The target is a UTRA domain-containing protein from Actinomycetes, and the sequence used here may represent just one of its domains. The binder was a nanobody (VHH) of 126 residues.

Target sequence: MTTDAPTGLLHLLSVGKEKELILRVHGTMPAAERLVSWMEQGAVVSLQVSHEGEPGTFTYVVNFRHVVAARFAPYARTRISSF

Starting nanobody: QVQLVESGGGPVEAGGSLRLSCAASGRTSNRDLVAWFRQAPGKEREFLSVLSWRTGATSIADSVKGRFTMSRDPAKITVYLQMNGLKPEDTAVYYCAAIEGGPFVEFNPNNPEFDWGQGTQVTVSS

Predicted structure:
């Protein structure tokens, strides 16, 4: 598995939205404690993200002041889908 | 040592436009990002936009998207903030900051590790 592959999916639910925004993120993802801190502080954070089926990554900026729920779903590094 | 100097501020009438400049002197090689912030009287410093030196890619805060755009002069170590459709609520001191890049970057408006400029005043009259 290459280091260029996306690391997983960051699910964000913002104030006033019924559906989550799902971001395909790259690089080292923060621990759950960091996500909690960002929501508590209302931090503005840039992430490296991609769209499925498109080459390359781009900078996506999130204002966590407007985020009411967040979770990170990492991709499996090996194929273990039988779990 | 990186020194940043903002310029281009001043008085402007509502609906008008200004282009701010952020000129860097010294070494900026480990500062991959340049961001604009502003601080209105009595309010906290607010993130506006960020640009990557390496790629030229930008991202703009939702509050000013469609009115403000960020760009760079590829021949110089200068970034710009183009501000259109200015409103009295845009009155603030505008700061640029040089920031070390990474897989995620927190744009904390009070981070002392950023290389901050001294700011330029924008005053929008009605």
């Amino acid at each position: 598995m290459t280091t260029d592959a996306p690391t997983g999916l960051l699910h964000l639910l913002s104030v006033g939205k019924e559906k989550e925004l799902i971001l395909r993120v790259h690089g080292t993802m923060p621990a759950a404690e960091r996500l909690v801190s960002w929501m508590e502080q209302g931090a503005v954070v840039s992430l490296q993200v991609s769209h499925e089926g498109e080459p390359g990554t781009f900078t996506y900026v999130v204002n966590f002041r407007h985020v009411v729920a967040a979770r990170f779903a990492p991709y499996a590094r090996t194929r273990i889908s039988s779990f | 040592q990186v020194q940043l100097v903002e310029s281009g501020g001043g008085p402007v009438e509502a609906g008008g436009s200004l282009r701010l400049s952020c000129a860097a002197s010294g070494r900026t090689s480990n500062r991959d990002l340049v961001a604009w912030f502003r601080q209105a009287p009595g309010k906290e410093r607010e993130f506006l936009s960020v640009l990557s030196w390496r790629t030229g890619a930008t991202s703009i805060a939702d509050s000013v998207k469609g009115r403000f755009t960020m760009s760079r002069d590829p021949a110089k170590i200068t970034v710009y903030l183009q501000m259109n459709g200015l409103k009295p609520e845009d009155t603030a001191v505008y700061y640029c900051a040089a920031i070390e890049g990474g897989p995620f970057v927190e744009f904390n408006p009070n981070n002392p590790e950023f290389d901050w400029g001294q700011g330029t005043q924008v005053t929008v009259s009605s």

The site combined a strand running from Val44 to Gln48, a second strand from Phe58 to Val61, a helical patch containing Arg34 and Trp38, and nearby loops. The starting nanobody laid its CDR3 along the first strand and against the helix, while CDR2 met Val61. Residues are numbered sequentially along each chain, not by an antibody scheme.

All structures here were modeled, so every effect on binding is a prediction and not a measurement. Each variant was built on, and compared with, the best design so far, called the incumbent.

## Variant 1: F104W

Phe104, in the binder's CDR3, rested against the target's Pro30, Arg34 and Trp38. With tryptophan in its place, predicted binding was improved, and the variant became the incumbent. Trp104 kept those contacts and also reached Met29. Its larger ring probably covered more of the nonpolar surface between loop and helix.

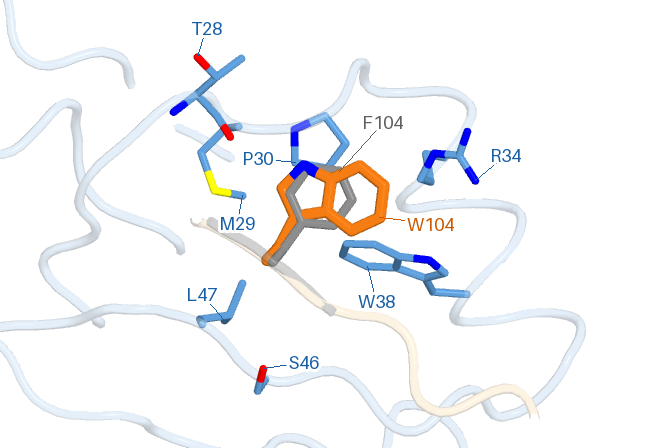
F104W, with the old side chain in gray, the new one in orange and target residues, including Met29, Pro30, Arg34 and Trp38, in blue. Only one of the repeated predictions is pictured each time, with dashes for its possible hydrogen bonds; a bond that most other predictions lack is treated as absent in the text.

## Variant 2: D32L

The binder's Asp32, in CDR1, had no steady contact with the target. Predicted binding was essentially unchanged by leucine, and the incumbent stayed. Leu32 found no partner either. The pose shifted and a few contacts elsewhere dropped away, apparently at little cost.

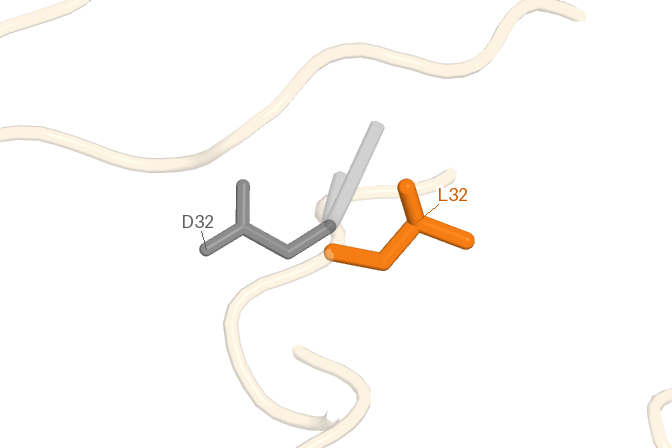
D32L, with no target residue near enough to be drawn.

## Variant 3: S59L+F107V

Ser59 in CDR2 touched the target's Val61. Phe107 in CDR3 formed a backbone hydrogen bond with the target's Val44 and lay against Val44, Val45 and Ser46. The pair of mutations was strongly disfavored by the calculation and was dropped. The variant could not be placed reliably on the target, so there were no new contacts to interpret. Losing the aromatic ring at 107 is a plausible cause, but the two changes could not be separated.

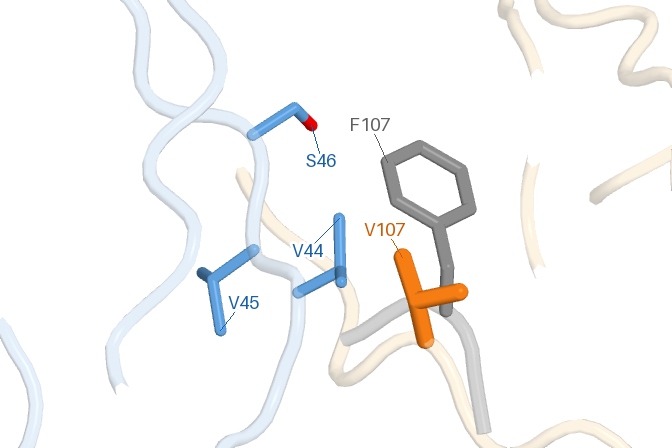
F107V beside the target's Val44, Val45 and Ser46, with the variant laid onto the earlier design's pose.

## Variant 4: P103G

In the incumbent, Pro103 of CDR3 touched the target's Gly27 and made a backbone hydrogen bond with Gln48. Glycine gave a poorer predicted binder and was not kept. The pose shifted, Gly103 bonded to the backbone of the target's Asn63 instead, and the binder's Glu106 lost its hydrogen bond to Trp38. Proline restricts a backbone while glycine frees it, so the proline may have held CDR3 in register.

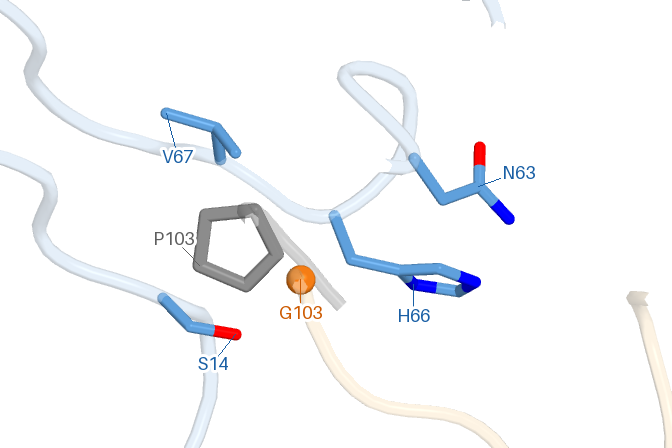
P103G near the target's Ser14, Asn63, His66 and Val67, with the old binder laid onto the new pose.

## Variant 5: E106L

Glu106 of CDR3 hydrogen-bonded to the target's Trp38 and touched Ala43 and Val45. Leucine reduced predicted binding, so glutamate stayed. The nanobody adopted a different pose, with Leu106 against the target's Phe58 and Tyr60. Leucine cannot accept a hydrogen bond from tryptophan's ring nitrogen, and losing that polar anchor probably loosened the original arrangement.

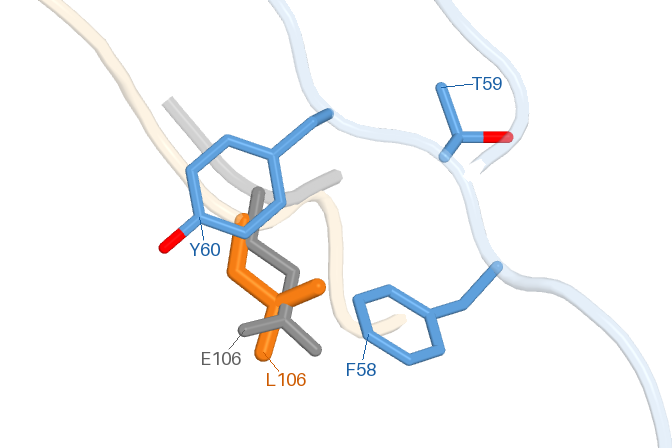
E106L by the target's Phe58, Thr59 and Tyr60, with the old binder laid onto the new pose.

## Variant 6: S59W

The binder's Ser59, whose partner was the target's Val61, was now changed on its own. Tryptophan was favored by the calculation and joined F104W in the incumbent. Trp59 spanned Val44 and Val61, while framework residue Phe47 gave up a contact with Val61. A broad ring likely buried these valines better than a small hydroxyl side chain could.

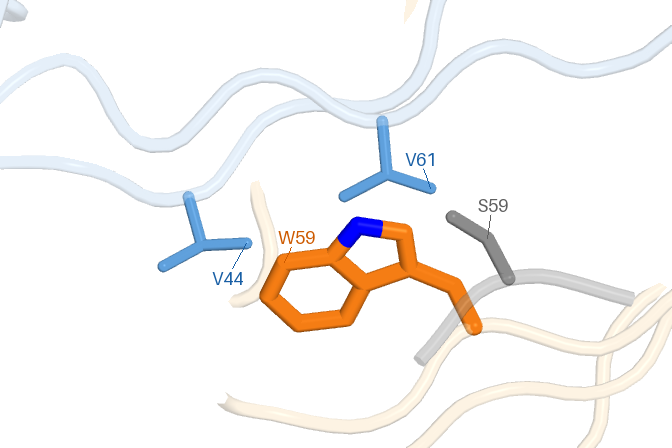
S59W alongside the target's Val44 and Val61.

## Variant 7: I99A

Ile99, early in CDR3, made no lasting contact with the target. Trimming it to alanine left predicted binding about the same, and the mutation was not adopted. Ala99 also stayed clear of the target, suggesting that bulk here contributed little to the interface.

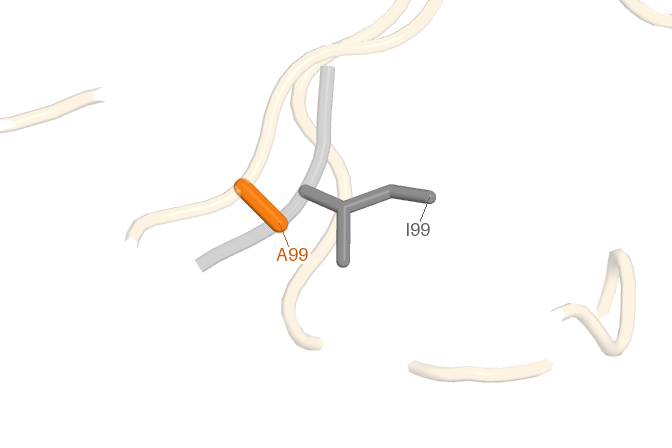
I99A, which has no target residue within drawing range.

## Variant 8: S52D

Ser52 in CDR2 only grazed the target's Thr59. The aspartate variant was a better predicted binder and took over as incumbent. Asp52 sat against Thr59 and hydrogen-bonded to it. A carboxylate reaches farther than serine's hydroxyl and is a good acceptor for threonine, which probably explains the gain.

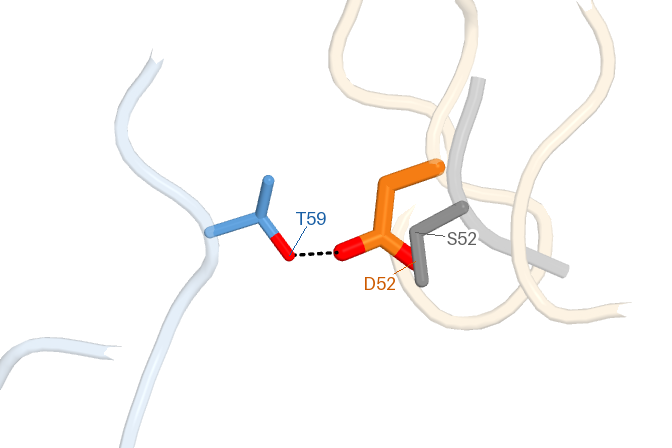
S52D next to the target's Thr59.

## Variant 9: V105Y

Val105 of CDR3 paired with the target's Ser46 through a backbone hydrogen bond. Predicted binding was sharply reduced by tyrosine, and valine was retained. Tyr105 preserved the pairing and even added a bond from its backbone to Ser46. The binder's Trp104 gained a hydrogen bond to the Thr28 backbone but left Met29, and Glu106 left Val45. These exchanges hardly account for so large a loss, although a compact, beta-branched valine may suit this strand-like stretch better.

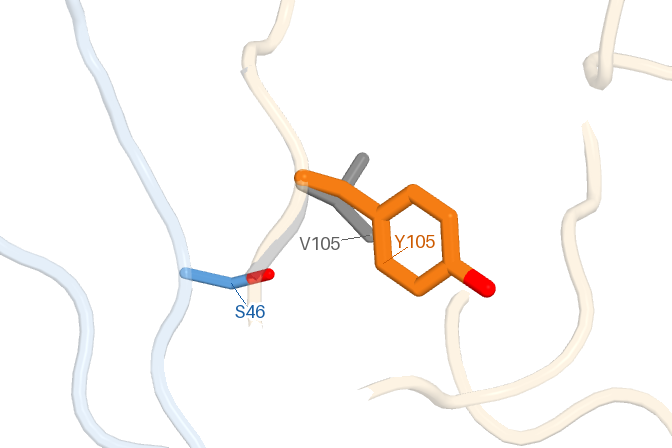
V105Y opposite the target's Ser46.

## Variant 10: L33T

Leu33 in CDR1 brushed the target's Ser46 and Thr59. Threonine was disfavored by the calculation and set aside. Thr33 had no steady target contact, and the neighboring CDR3 adjusted: Trp104 traded Met29 for a bond to the Thr28 backbone, and Glu106 lost Ala43 and Val45. Leucine may have supported the interface from its edge in a way that a shorter, polar residue could not.

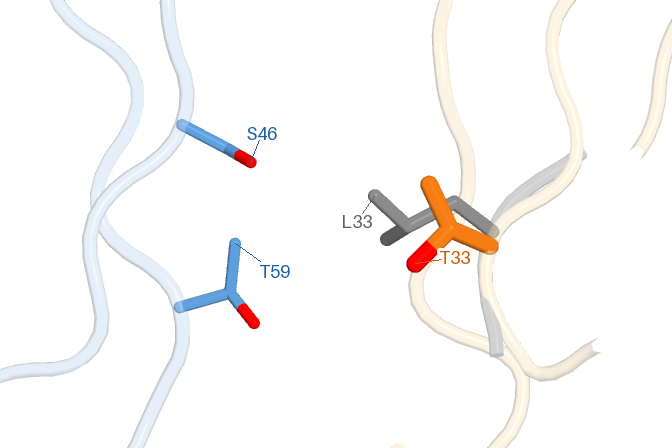
L33T with the target's Ser46 and Thr59.

## Variant 11: D32L+V34M

Neither Asp32 nor Val34, both in CDR1, steadily touched the target. Changing them together improved predicted binding, and both mutations entered the incumbent. The new side chains also stayed off the target, but the binder's Arg54 gained a hydrogen bond to the Thr57 backbone, while Glu106 and Phe107 shed some contacts around Ala43 and Val45. The effect was presumably indirect, perhaps through packing within the nanobody. D32L alone had been neutral on an earlier incumbent, which hints at a role for Met34, but V34M was never tested alone.

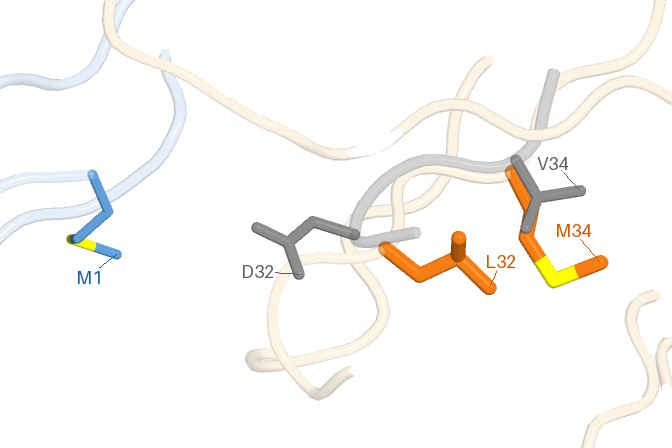
D32L+V34M, with the target's Met1 nearby.

## Variant 12: G102I

Gly102 of CDR3 lay in marginal contact with the target's Gln48. Isoleucine made a poorer predicted binder, so glycine remained. Ile102 engaged Gln48 no more closely, and the contacts do not explain the loss. The loop may need a backbone shape that glycine adopts more easily than a branched residue.

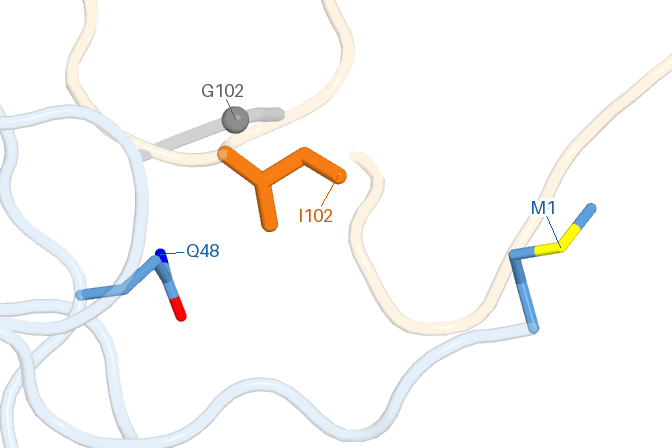
G102I near the target's Met1 and Gln48.

## Variant 13: R31W

Arg31 in CDR1 skimmed Met1 and Thr2 at the target's N-terminus. With tryptophan, predicted binding was effectively unchanged, and the incumbent stood. Trp31 settled against Met1, and the binder's Arg54 gained hydrogen bonds to Gln48 and Thr57. Chain ends are often mobile, so covering this one may have offered little.

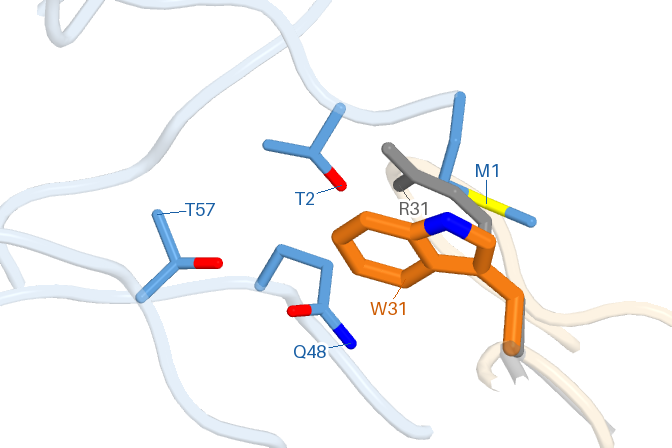
R31W among the target's Met1, Thr2, Gln48 and Thr57.

## Variant 14: G101E

Gly101 of CDR3 had no consistent target partner. The calculation was indifferent to glutamate, which was not carried forward. Glu101 made only glancing contact with the target's Met1, Gln48 and Thr59, while the binder's Arg54 gained a bond to Gln48. There seemed to be room for the side chain but no firm partner for its charge.

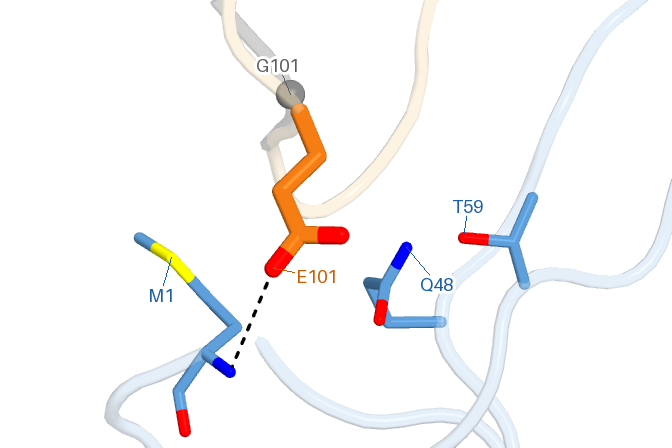
G101E facing the target's Met1, Gln48 and Thr59.

## Variant 15: E106Q+F107W

In this incumbent, Glu106 formed a salt bridge with the target's Arg34 and both touched and hydrogen-bonded to Trp38. Phe107 paired with the Val44 backbone and rested on Val44 and Ser46. The double mutation reduced predicted binding and was discarded. Gln106 bonded to Trp38 and Gln41 and touched Ala43 and Val45, but lacked the salt bridge. Trp107 kept the earlier contacts, reached Val45 and bonded to Ser46. The lost charge pairing may have outweighed these additions, though the larger ring could also have been responsible.

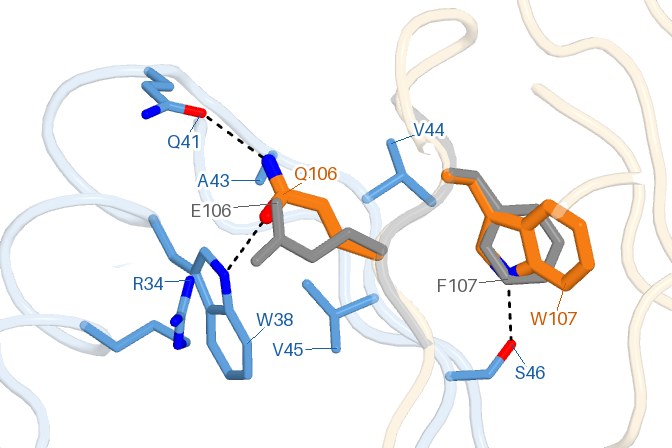
E106Q+F107W with the target's Arg34, Trp38, Gln41 and Ala43 through Ser46.

## Variant 16: R31L

The binder's Arg31, still lightly touching the target's Met1 and Thr2, was next replaced by leucine. This variant was disfavored by the calculation, leaving arginine in place. Leu31 had no steady target contact, although Phe107 regained Val45. Since tryptophan had been tolerated, charge alone was an unlikely explanation, and leucine's shorter reach may have mattered.

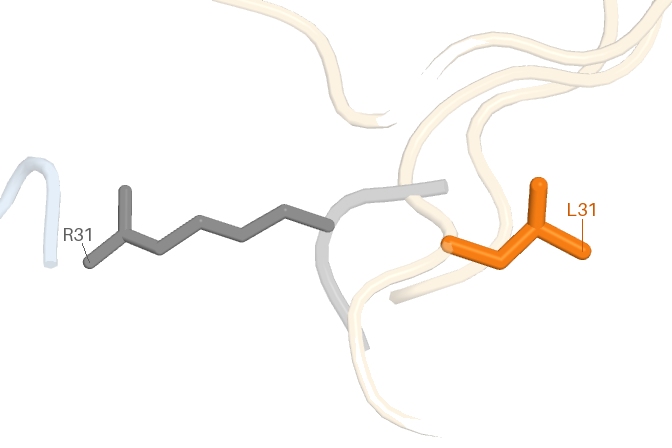
R31L, with the old binder laid onto the new pose and no target residue close enough to show.

## Variant 17: D52P

Asp52 in CDR2 touched and hydrogen-bonded to the target's Thr59. Proline produced a far poorer predicted binder and was not taken up. Pro52 still touched Thr59, but the hydrogen bond was gone. This fits the earlier gain from aspartate, and proline's rigid backbone may also have distorted CDR2.

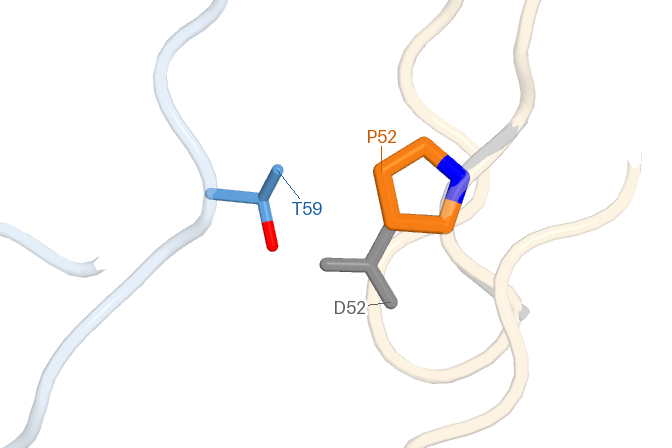
D52P against the target's Thr59.

## Variant 18: F107M

Phe107 of CDR3 lay on the target's Val44 and Ser46 and bonded to the Val44 backbone. Predicted binding fell with methionine, and the incumbent was retained. Met107 kept both interactions with Val44 but lost Ser46. A narrow, flexible chain probably covered the strand less well than a flat ring.

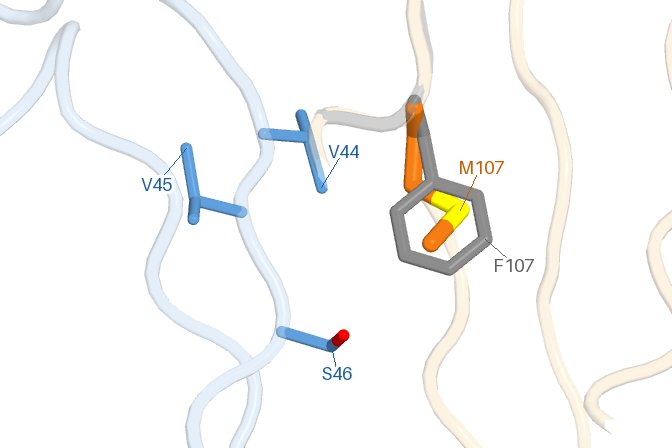
F107M along the target's Val44, Val45 and Ser46.

## The resulting design

The best design overall was variant 11, carrying D32L+V34M+S52D+S59W+F104W. It was a far better predicted binder than the starting nanobody, and its interface was modeled with confidence.

Final nanobody: QVQLVESGGGPVEAGGSLRLSCAASGRTSNRLLMAWFRQAPGKEREFLSVLDWRTGATWIADSVKGRFTMSRDPAKITVYLQMNGLKPEDTAVYYCAAIEGGPWVEFNPNNPEFDWGQGTQVTVSS

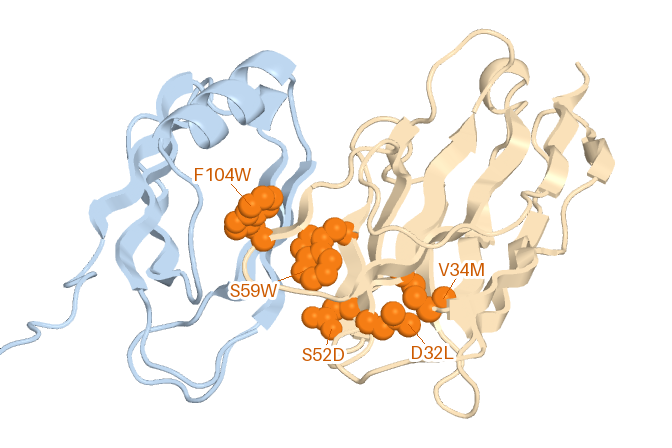
The whole final complex, with the target in pale blue, the binder in pale orange and side chains that differ from the start as orange spheres.

## What the predictions favor for this target

The core of the modeled interface was CDR3, where binder residues 103, 105 and 107 paired through their backbones with the target's Gln48, Ser46 and Val44. The predictions favored proline at 103, compact valine at 105 and phenylalanine at 107. Facing the helix, they favored tryptophan at 104, which ended against Pro30 and Trp38, and glutamate at 106 to pair with Arg34 and Trp38.

In CDR2, they favored aspartate at 52 as a hydrogen-bond acceptor for the target's Thr59, and tryptophan at 59, which ended over Thr59 and Val61. The binder's Phe47, Arg54 and Asp62 also met the target, at Val44, Thr57 and His66 respectively, but were never varied. Behind the interface, Leu32 and Met34 were favored as a pair.

The predictions argued against loosening position 103, making 106 nonpolar, or placing tyrosine at 105, methionine at 107, isoleucine at 102 or proline at 52. Threonine at 33 and leucine at 31 were also disfavored. Extra contacts alone were a poor guide: those added near the target's N-terminus brought no predicted gain, whereas the favored single mutations strengthened contacts the binder had already begun to make.